A leucine near the middle of a helix gives this binding site its character: it sits among other greasy side chains, while acidic residues wait around the edges. The target carrying it is a DUF982 domain-containing protein from Aminobacter, and the binder is a small three-helix protein.

Target sequence: MEDEPFDTPVLVQLGAVDEIRSVASTQEAAEYLLFRWPRATGPNFVTATEACLAVLQGTKETSHARSAFEEAAREVGILIVSKM
Starting binder sequence: NNNLMTKRELRRKLARILRRAKRVADEESDSPAMKRFARRISRRSKRTLERIQRNSPTNRAAQAFVDRVEPFADLLIRVIRQ

A model of the two together, with the target as the first chain:
Amino acid sequence: MEDEPFDTPVLVQLGAVDEIRSVASTQEAAEYLLFRWPRATGPNFVTATEACLAVLQGTKETSHARSAFEEAAREVGILIVSKM
Amino acid sequence: NNNLMTKRELRRKLARILRRAKRVADEESDSPAMKRFARRISRRSKRTLERIQRNSPTNRAAQAFVDRVEPFADLLIRVIRQ
Repeated sequence: MEDEPFDTPVLVQLGAVDEIRSVASTQEAAEYLLFRWPRATGPNFVTATEACLAVLQGTKETSHARSAFEEAAREVGILIVSKM
Repeated sequence: NNNLMTKRELRRKLARILRRAKRVADEESDSPAMKRFARRISRRSKRTLERIQRNSPTNRAAQAFVDRVEPFADLLIRVIRQ
């Protein structure tokens, strides 16, 4: 399956620069997990990594990766929530 | 003495990561998205390997890359088998 966009992007705040990034696809999410994640450990990090790879391989739907990536972002405290 | 991997250990792990990622990209996946992602891993692993061979002053960076990527490469294989 091609790199289908997320229905809505996941907003994350990265690094020491406090930059907000809009993560809009499974490939982008996988790259953030692999190369830019603040703490590349924990159960939700592992789950999100596996989910993104499964979607890239075409065995799971894009929403599976989005949900898992959101939980990994929440786990390390970088998720930006748009509503209170 | 194993808190920081030796250059030999780093090279061995990087070569394994490179081999796995290249096989996924060239032979085992029919997914263009997975092929592109696997090629990215392969390229970064090769560059890291070359940096170690040049006596890079940042073996800590190479170890951080390996620690992050090795589990990813293992998951890559598992996902393809599903």

That leucine is the target's Leu53. In the starting model, the binder's Met34 and Phe37, from its second helix, and Phe72, Leu76 and Val79, from its third, all packed against it. Around this core, the binder's Arg40 formed a salt bridge with the target's Glu31, Arg68 hydrogen-bonded to the backbone of the target's Trp37, and two loop serines, Ser29 and Ser31, held the helix end near Gln57 and Leu56. The structures were predicted, and every verdict on binding below was computed from scores of those predicted interfaces, not measured. Each variant was compared with the parent, meaning the best design up to that point.

The first variant carried F37L, in the binder's second helix. It ranked lower than the parent, which stayed in place. Phe37 had packed on the target's Ala30, Glu31, Leu34, Leu53 and Leu56, whereas Leu37 kept only Leu34. The smaller, non-aromatic side chain probably filled less of the greasy pocket.

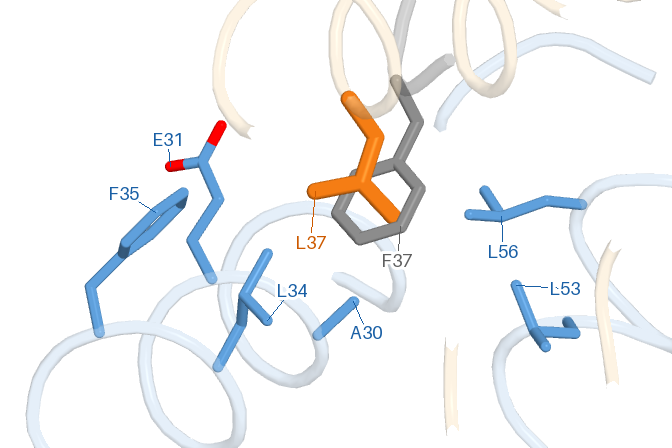
F37L in close-up, with the old side chain in gray, the new one in orange and target residues including Ala30, Leu34, Leu53 and Leu56 in blue. Only one of the repeated predictions is pictured each time, with dashes for its possible hydrogen bonds; the text goes by what most predictions agree on, which may be fewer bonds.

Near the end of the third helix, the next variant carried I80V. Its predicted affinity increased, and it became the new parent. Both Ile80 and Val80 only grazed the target's Gln57. Valine is slightly smaller, but the contacts do not show why that should have helped.

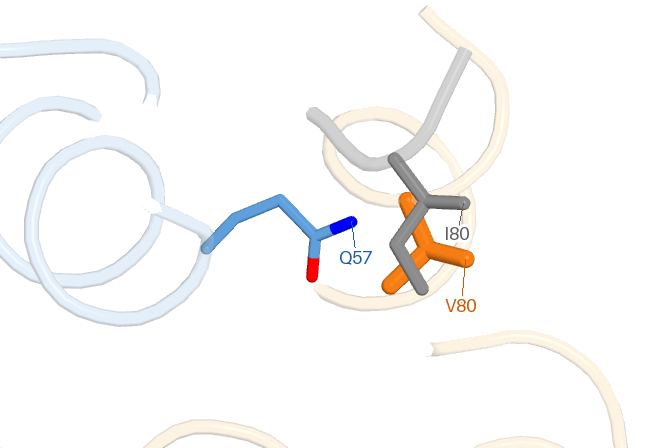
I80V beside the target's Gln57.

L75R followed, also in the third helix. This variant scored above the parent and replaced it. Leu75 had packed on the target's Thr49 and Glu50; Arg75 instead formed a salt bridge with Glu50. Pairing a positive charge with that acid was a plausible source of the gain.

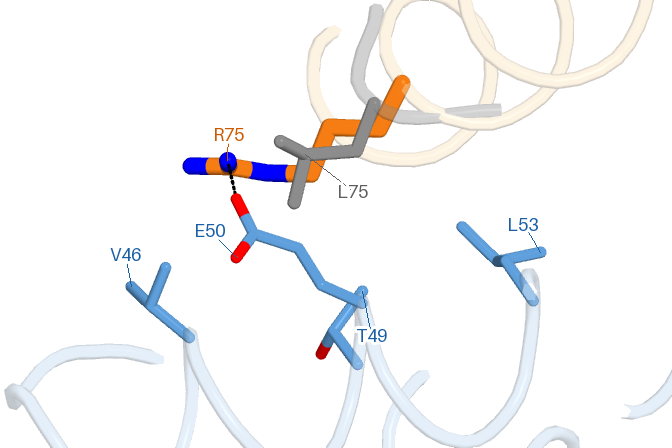
L75R near the target's Val46, Thr49, Glu50 and Leu53.

Position 37 was then changed again, this time by F37A. Predicted affinity decreased sharply, and the parent was kept. Phe37 had packed on the target's Ala30, Glu31, Leu53 and Leu56, but with Ala37 the model no longer settled on a reliable placement, so no new contacts could be read. Alanine's tiny side chain likely left much of the pocket empty.

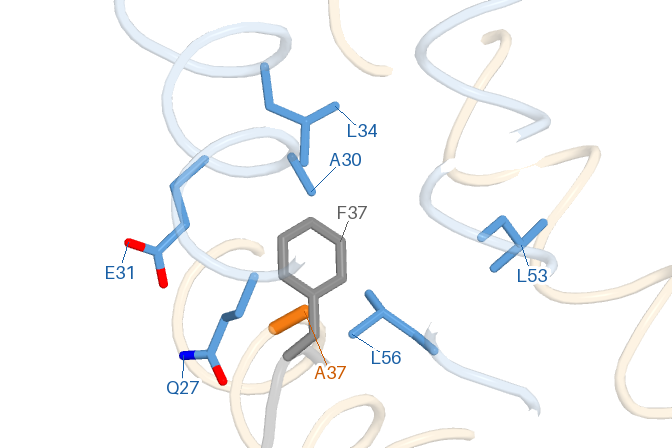
F37A near target residues including Ala30, Glu31, Leu53 and Leu56.

Two mutations in the second helix came together in the next variant, R36M and R40W. It ranked far lower, and neither was carried forward. In the parent, Arg36 hydrogen-bonded to the target's Gln27, while Arg40 packed on Glu31 and formed a salt bridge with it. The variant's predicted placement was too uncertain to show what replaced these contacts. Bulky tryptophan may have suited position 40 poorly, but the pair cannot be separated.

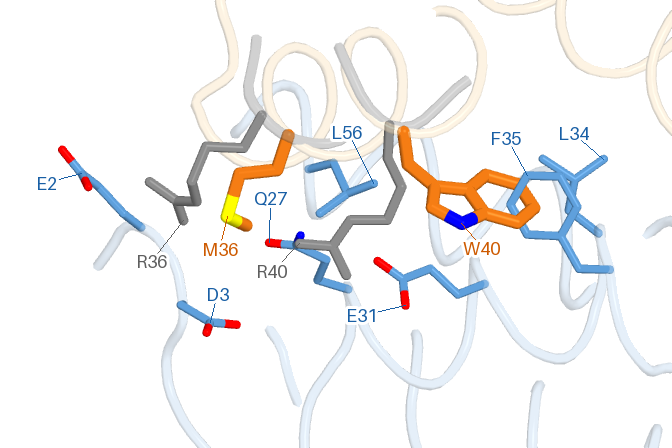
R36M and R40W laid onto the earlier design's pose, near target residues including Gln27, Glu31 and Phe35.

M34E placed an acid in the second helix. The variant scored far below the parent, which remained unchanged. Met34 had packed on the target's Leu53, Leu56 and Gln57; the model with Glu34 gave no dependable pose. A negative charge was probably unwelcome beside two leucines.

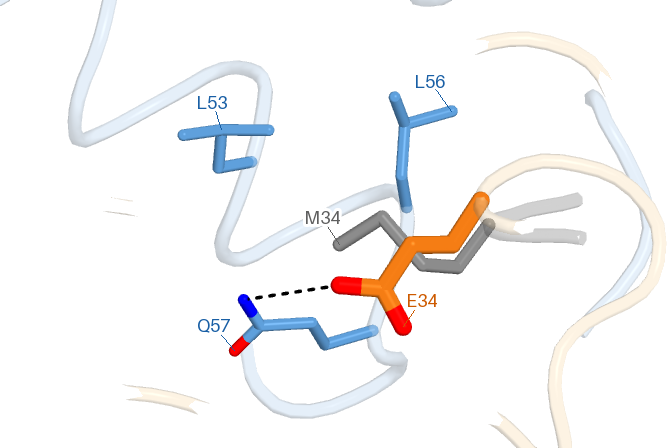
M34E near the target's Leu53, Leu56 and Gln57.

In the third helix, L76Y came next. It brought a large drop in predicted affinity, and the parent held its place. Leu76 had packed on the target's Leu53, while Tyr76 merely skimmed Leu53 and Gln57. The binder's Val79 picked up packing on Ala54, evidently without making up the difference. Tyrosine's larger, more polar side chain seems to have suited this spot less well than compact leucine.

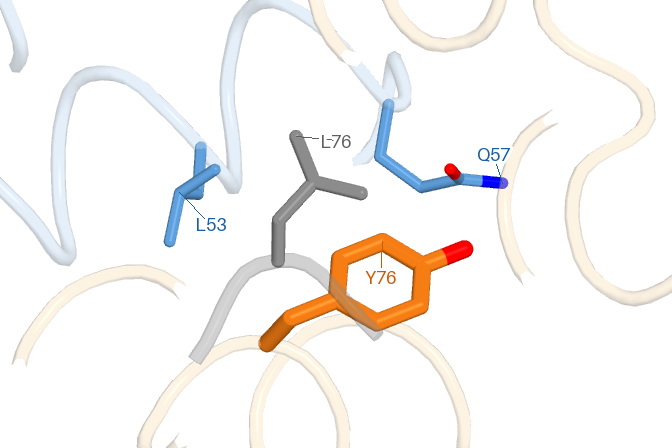
L76Y near the target's Leu53 and Gln57.

Farther up the same helix, the next variant exchanged a charged side chain for a neutral one through R68M. It ranked much lower, leaving the parent as it was. Arg68 had hydrogen-bonded to the backbone of the target's Leu33, Leu34 and Trp37 and packed on Leu34, Trp37 and Ala40. Met68 still packed on Leu34 and Ala40, but the hydrogen bonds were gone. Their loss was the likeliest cause, since methionine's greasy side chain is a poor substitute for arginine in polar contacts.

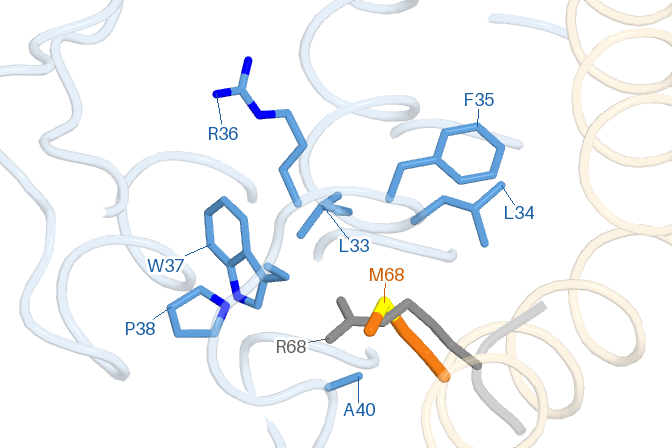
R68M near target residues including Leu33, Leu34, Trp37 and Ala40.

The next variant paired K13R, in the first helix, with R75L, in the third. Predicted affinity was essentially unchanged, and the parent stayed. Neither Lys13 nor Arg13 had a steady contact with the target. At position 75, the salt bridge with Glu50 gave way to leucine packing on Thr49 and Glu50. That packing may have offset the lost charge pairing, though K13R could have masked a small effect. The result also tempers the earlier case for arginine here.

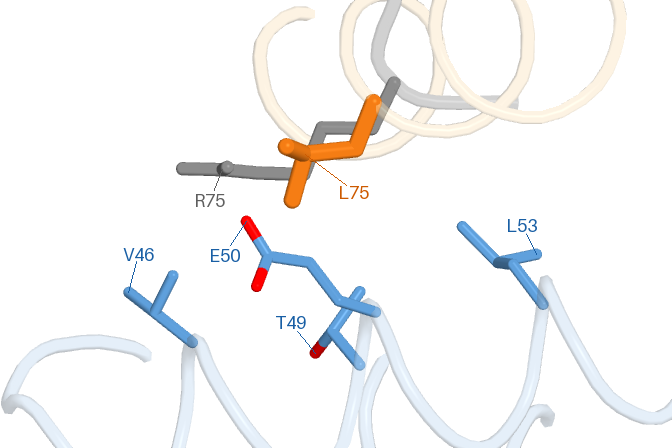
R75L near the target's Val46, Thr49, Glu50 and Leu53.

F72H changed one aromatic ring for another in the third helix. The variant scored far below the parent and was set aside. Phe72 had packed on the target's Leu33, Leu34, Thr49 and Leu53; His72 kept only Thr49. The smaller, more polar ring was presumably a weaker partner for the leucines.

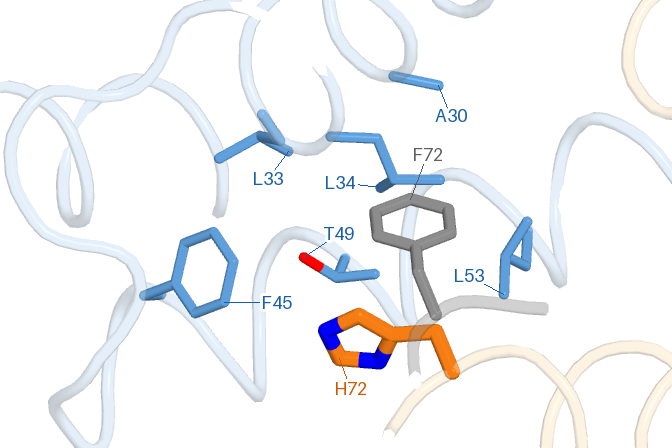
F72H near target residues including Leu33, Leu34, Thr49 and Leu53.

Back in the second helix, R40Y was tested alone. This variant ranked far lower, so Arg40 was retained. Arg40's packing and salt bridge with the target's Glu31 could not be compared with anything new, because the variant had no trustworthy pose. As with tryptophan, a bulky aromatic side chain may have been a poor fit here.

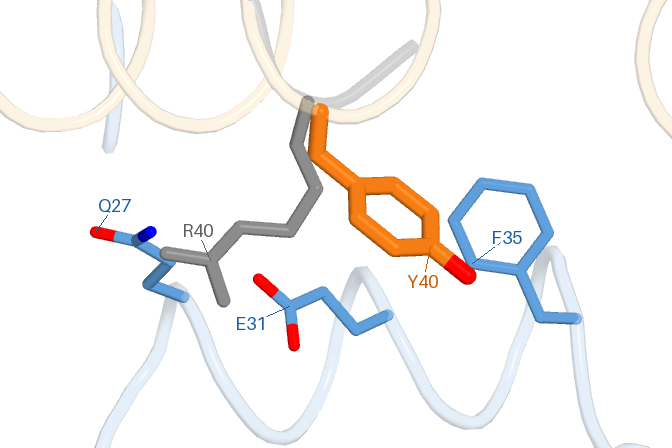
R40Y laid onto the earlier design's pose, near the target's Gln27, Glu31 and Phe35.

A33R, in the second helix, and V79I, in the third, arrived together. The variant scored above the parent, and both mutations were carried forward. Ala33 had touched only the target's Leu56, whereas Arg33 packed on Glu2, Val55 and Leu56 and hydrogen-bonded to the backbone of Val55. Ile79 kept Val79's packing on Leu53 and Gln57 and added Glu50. Both side chains were larger and reached more of the target, which may explain the gain, but their shares remain unknown.

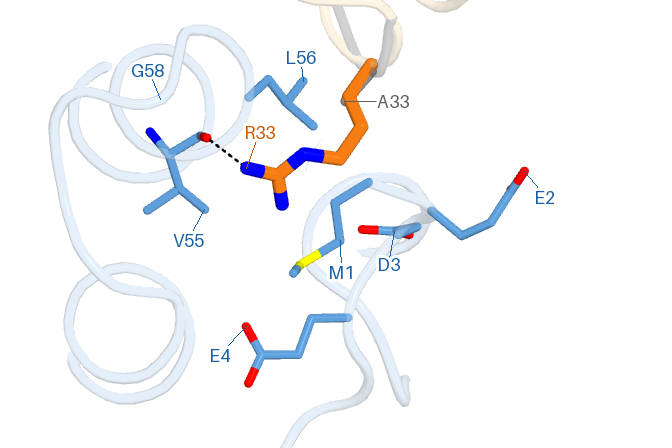
A33R near target residues including Glu2, Asp3, Val55 and Leu56.

The loop before the second helix was altered by D30K, which reversed a charge. Predicted affinity decreased, and the parent was retained. Neither Asp30 nor Lys30 had a steady contact with the target. Elsewhere, Arg40 gained packing on the target's Phe35, Pro71 on Phe45 and Arg75 on Glu50, while Phe37 lost Glu31, Ile41 lost Leu34 and Arg75 lost Val46. These mixed shifts do not clearly explain the result.

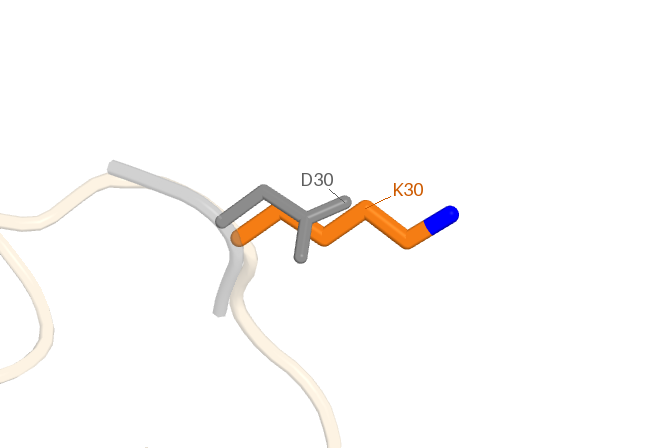
D30K in the binder's loop, where no target residue lies close enough to be drawn.

Two positions in the third helix were then returned to their starting residues by R75L and V80I. The variant ranked far lower, and the parent kept both Arg75 and Val80. Arg75 had packed on the target's Val46 and formed a salt bridge with Glu50; Leu75 packed on Thr49, Glu50 and Leu53. Residue 80 only brushed Gln57 in either form. Phe65 gained packing on Phe35 and Ile79 on Ala54, but Arg68 lost its hydrogen bond to the backbone of Leu34. The contacts do not account for so large a fall, nor do they divide it between the mutations.

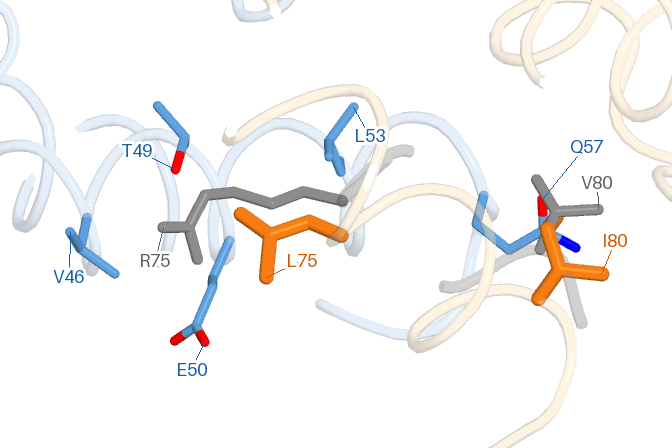
R75L and V80I near target residues including Val46, Thr49, Glu50 and Gln57.

P71R, also in the third helix, was the next mutation. It raised predicted affinity, and the variant became the parent. Pro71 had no steady contact with the target, and Arg71 only skirted Ala40. Farther away, Phe37 gained packing on Gln27, Ile41 gained Phe35, and Arg44 formed a salt bridge with Glu31. Against that, Arg33 lost its hydrogen bond to the backbone of Val55, and Phe37 lost Glu31 and Leu34. The new charge pairing at Glu31 may have helped, but Arg71's own contact hardly explains the improvement.

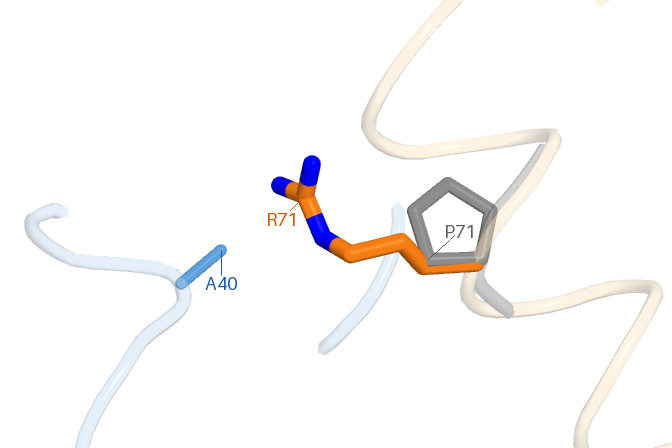
P71R near the target's Ala40.

V69F enlarged a side chain in the third helix. Its variant fell far below the parent, which was left unchanged. Val69 had just met the target's Leu34, while Phe69 packed on it properly, and Arg75 gained packing on Glu50. However, the neighboring Arg68 lost its hydrogen bond to the backbone of Trp37. The bulkier ring may have disturbed that polar contact, outweighing its own added packing.

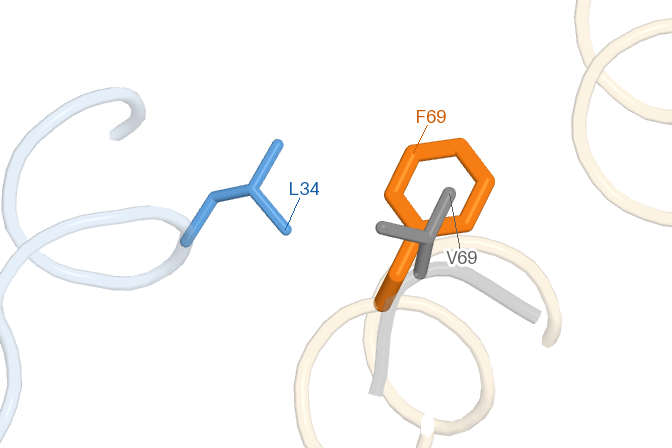
V69F near the target's Leu34.

Position 40 was also given an aliphatic side chain, through R40I. The variant ranked level with the parent and did not replace it. Arg40's packing and salt bridge with the target's Glu31 were lost, and Ile40 came only lightly against Gln27 and Glu31. Arg36 gained a hydrogen bond to Gln27, which may have compensated in part. The charge at position 40 therefore looked dispensable in the predictions.

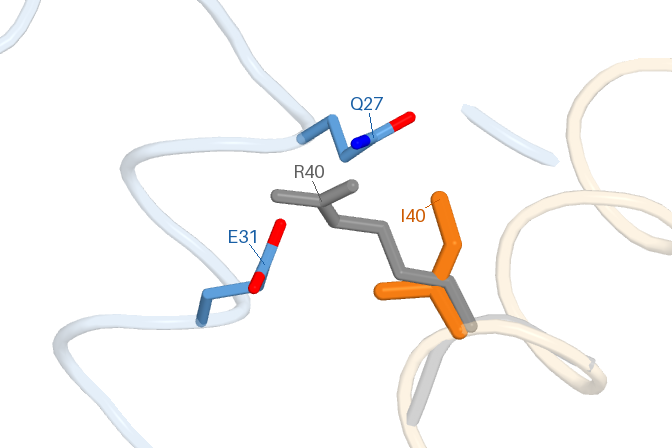
R40I near the target's Gln27 and Glu31.

M34A shortened a side chain in the second helix. Predicted affinity held steady, and the parent was kept. Met34 had packed on the target's Leu53, Leu56 and Gln57, whereas Ala34 only lightly met Leu56 and Gln57. A small, uncharged side chain was evidently tolerated here despite the lost packing.

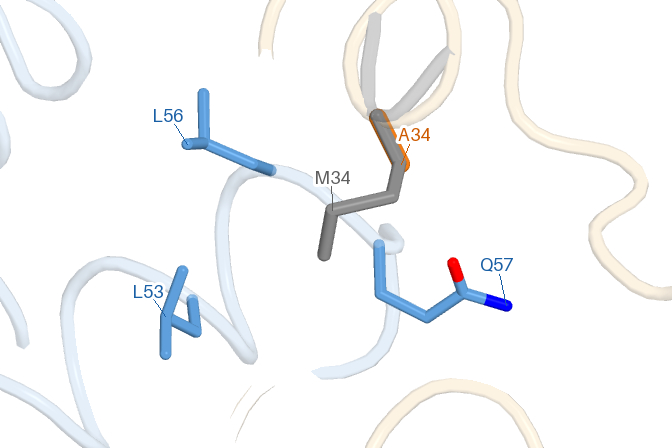
M34A near the target's Leu53, Leu56 and Gln57.

The best design overall was therefore the parent established by P71R, which also carried I80V, L75R, A33R and V79I. It ranked far above the starting design, with a confidently predicted interface.

Final binder sequence: NNNLMTKRELRRKLARILRRAKRVADEESDSPRMKRFARRISRRSKRTLERIQRNSPTNRAAQAFVDRVERFADRLIRIVRQ

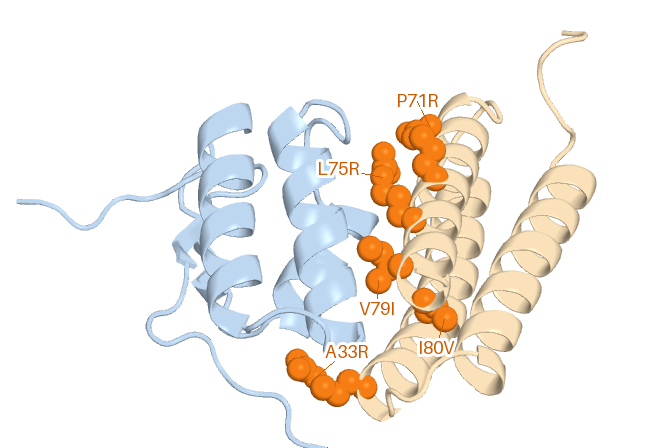
The whole final complex, with the target in pale blue, the binder in pale orange and the side chains that differ from the start as orange spheres.

In this final model, Arg33 formed a salt bridge with the target's Asp3, and Arg78 formed one with Glu50, while Arg75 packed on Val46 and Thr49. Arg40 and Arg44 both paired with Glu31.

What the predictions favored for this target was a greasy core with positive charge around it. Binder positions 37 and 72 called for phenylalanine against the target's leucines; the smaller or more polar replacements tried there ranked lower. Position 76 favored leucine over tyrosine. Position 34 accepted methionine or alanine, but not glutamate. Position 69 favored compact valine over phenylalanine, even though the larger ring packed more.

Around that core, Arg68 was worth keeping for its hydrogen bonds to the target's backbone. Position 40 tolerated arginine or isoleucine, while its aromatic replacements fared badly, one of them alongside a second mutation. Arginine at 75 helped when first introduced, yet later reversals, each paired with another mutation, left its value less certain. Arg33 and Ile79 were favored as a pair, Arg71 and Val80 for reasons the contacts left unclear, and Asp30 was better kept than reversed to lysine. The predictions thus advised against acid in the leucine-rich core, against trimming Phe37, and against assuming that a bigger side chain or one more contact would mean a better binder.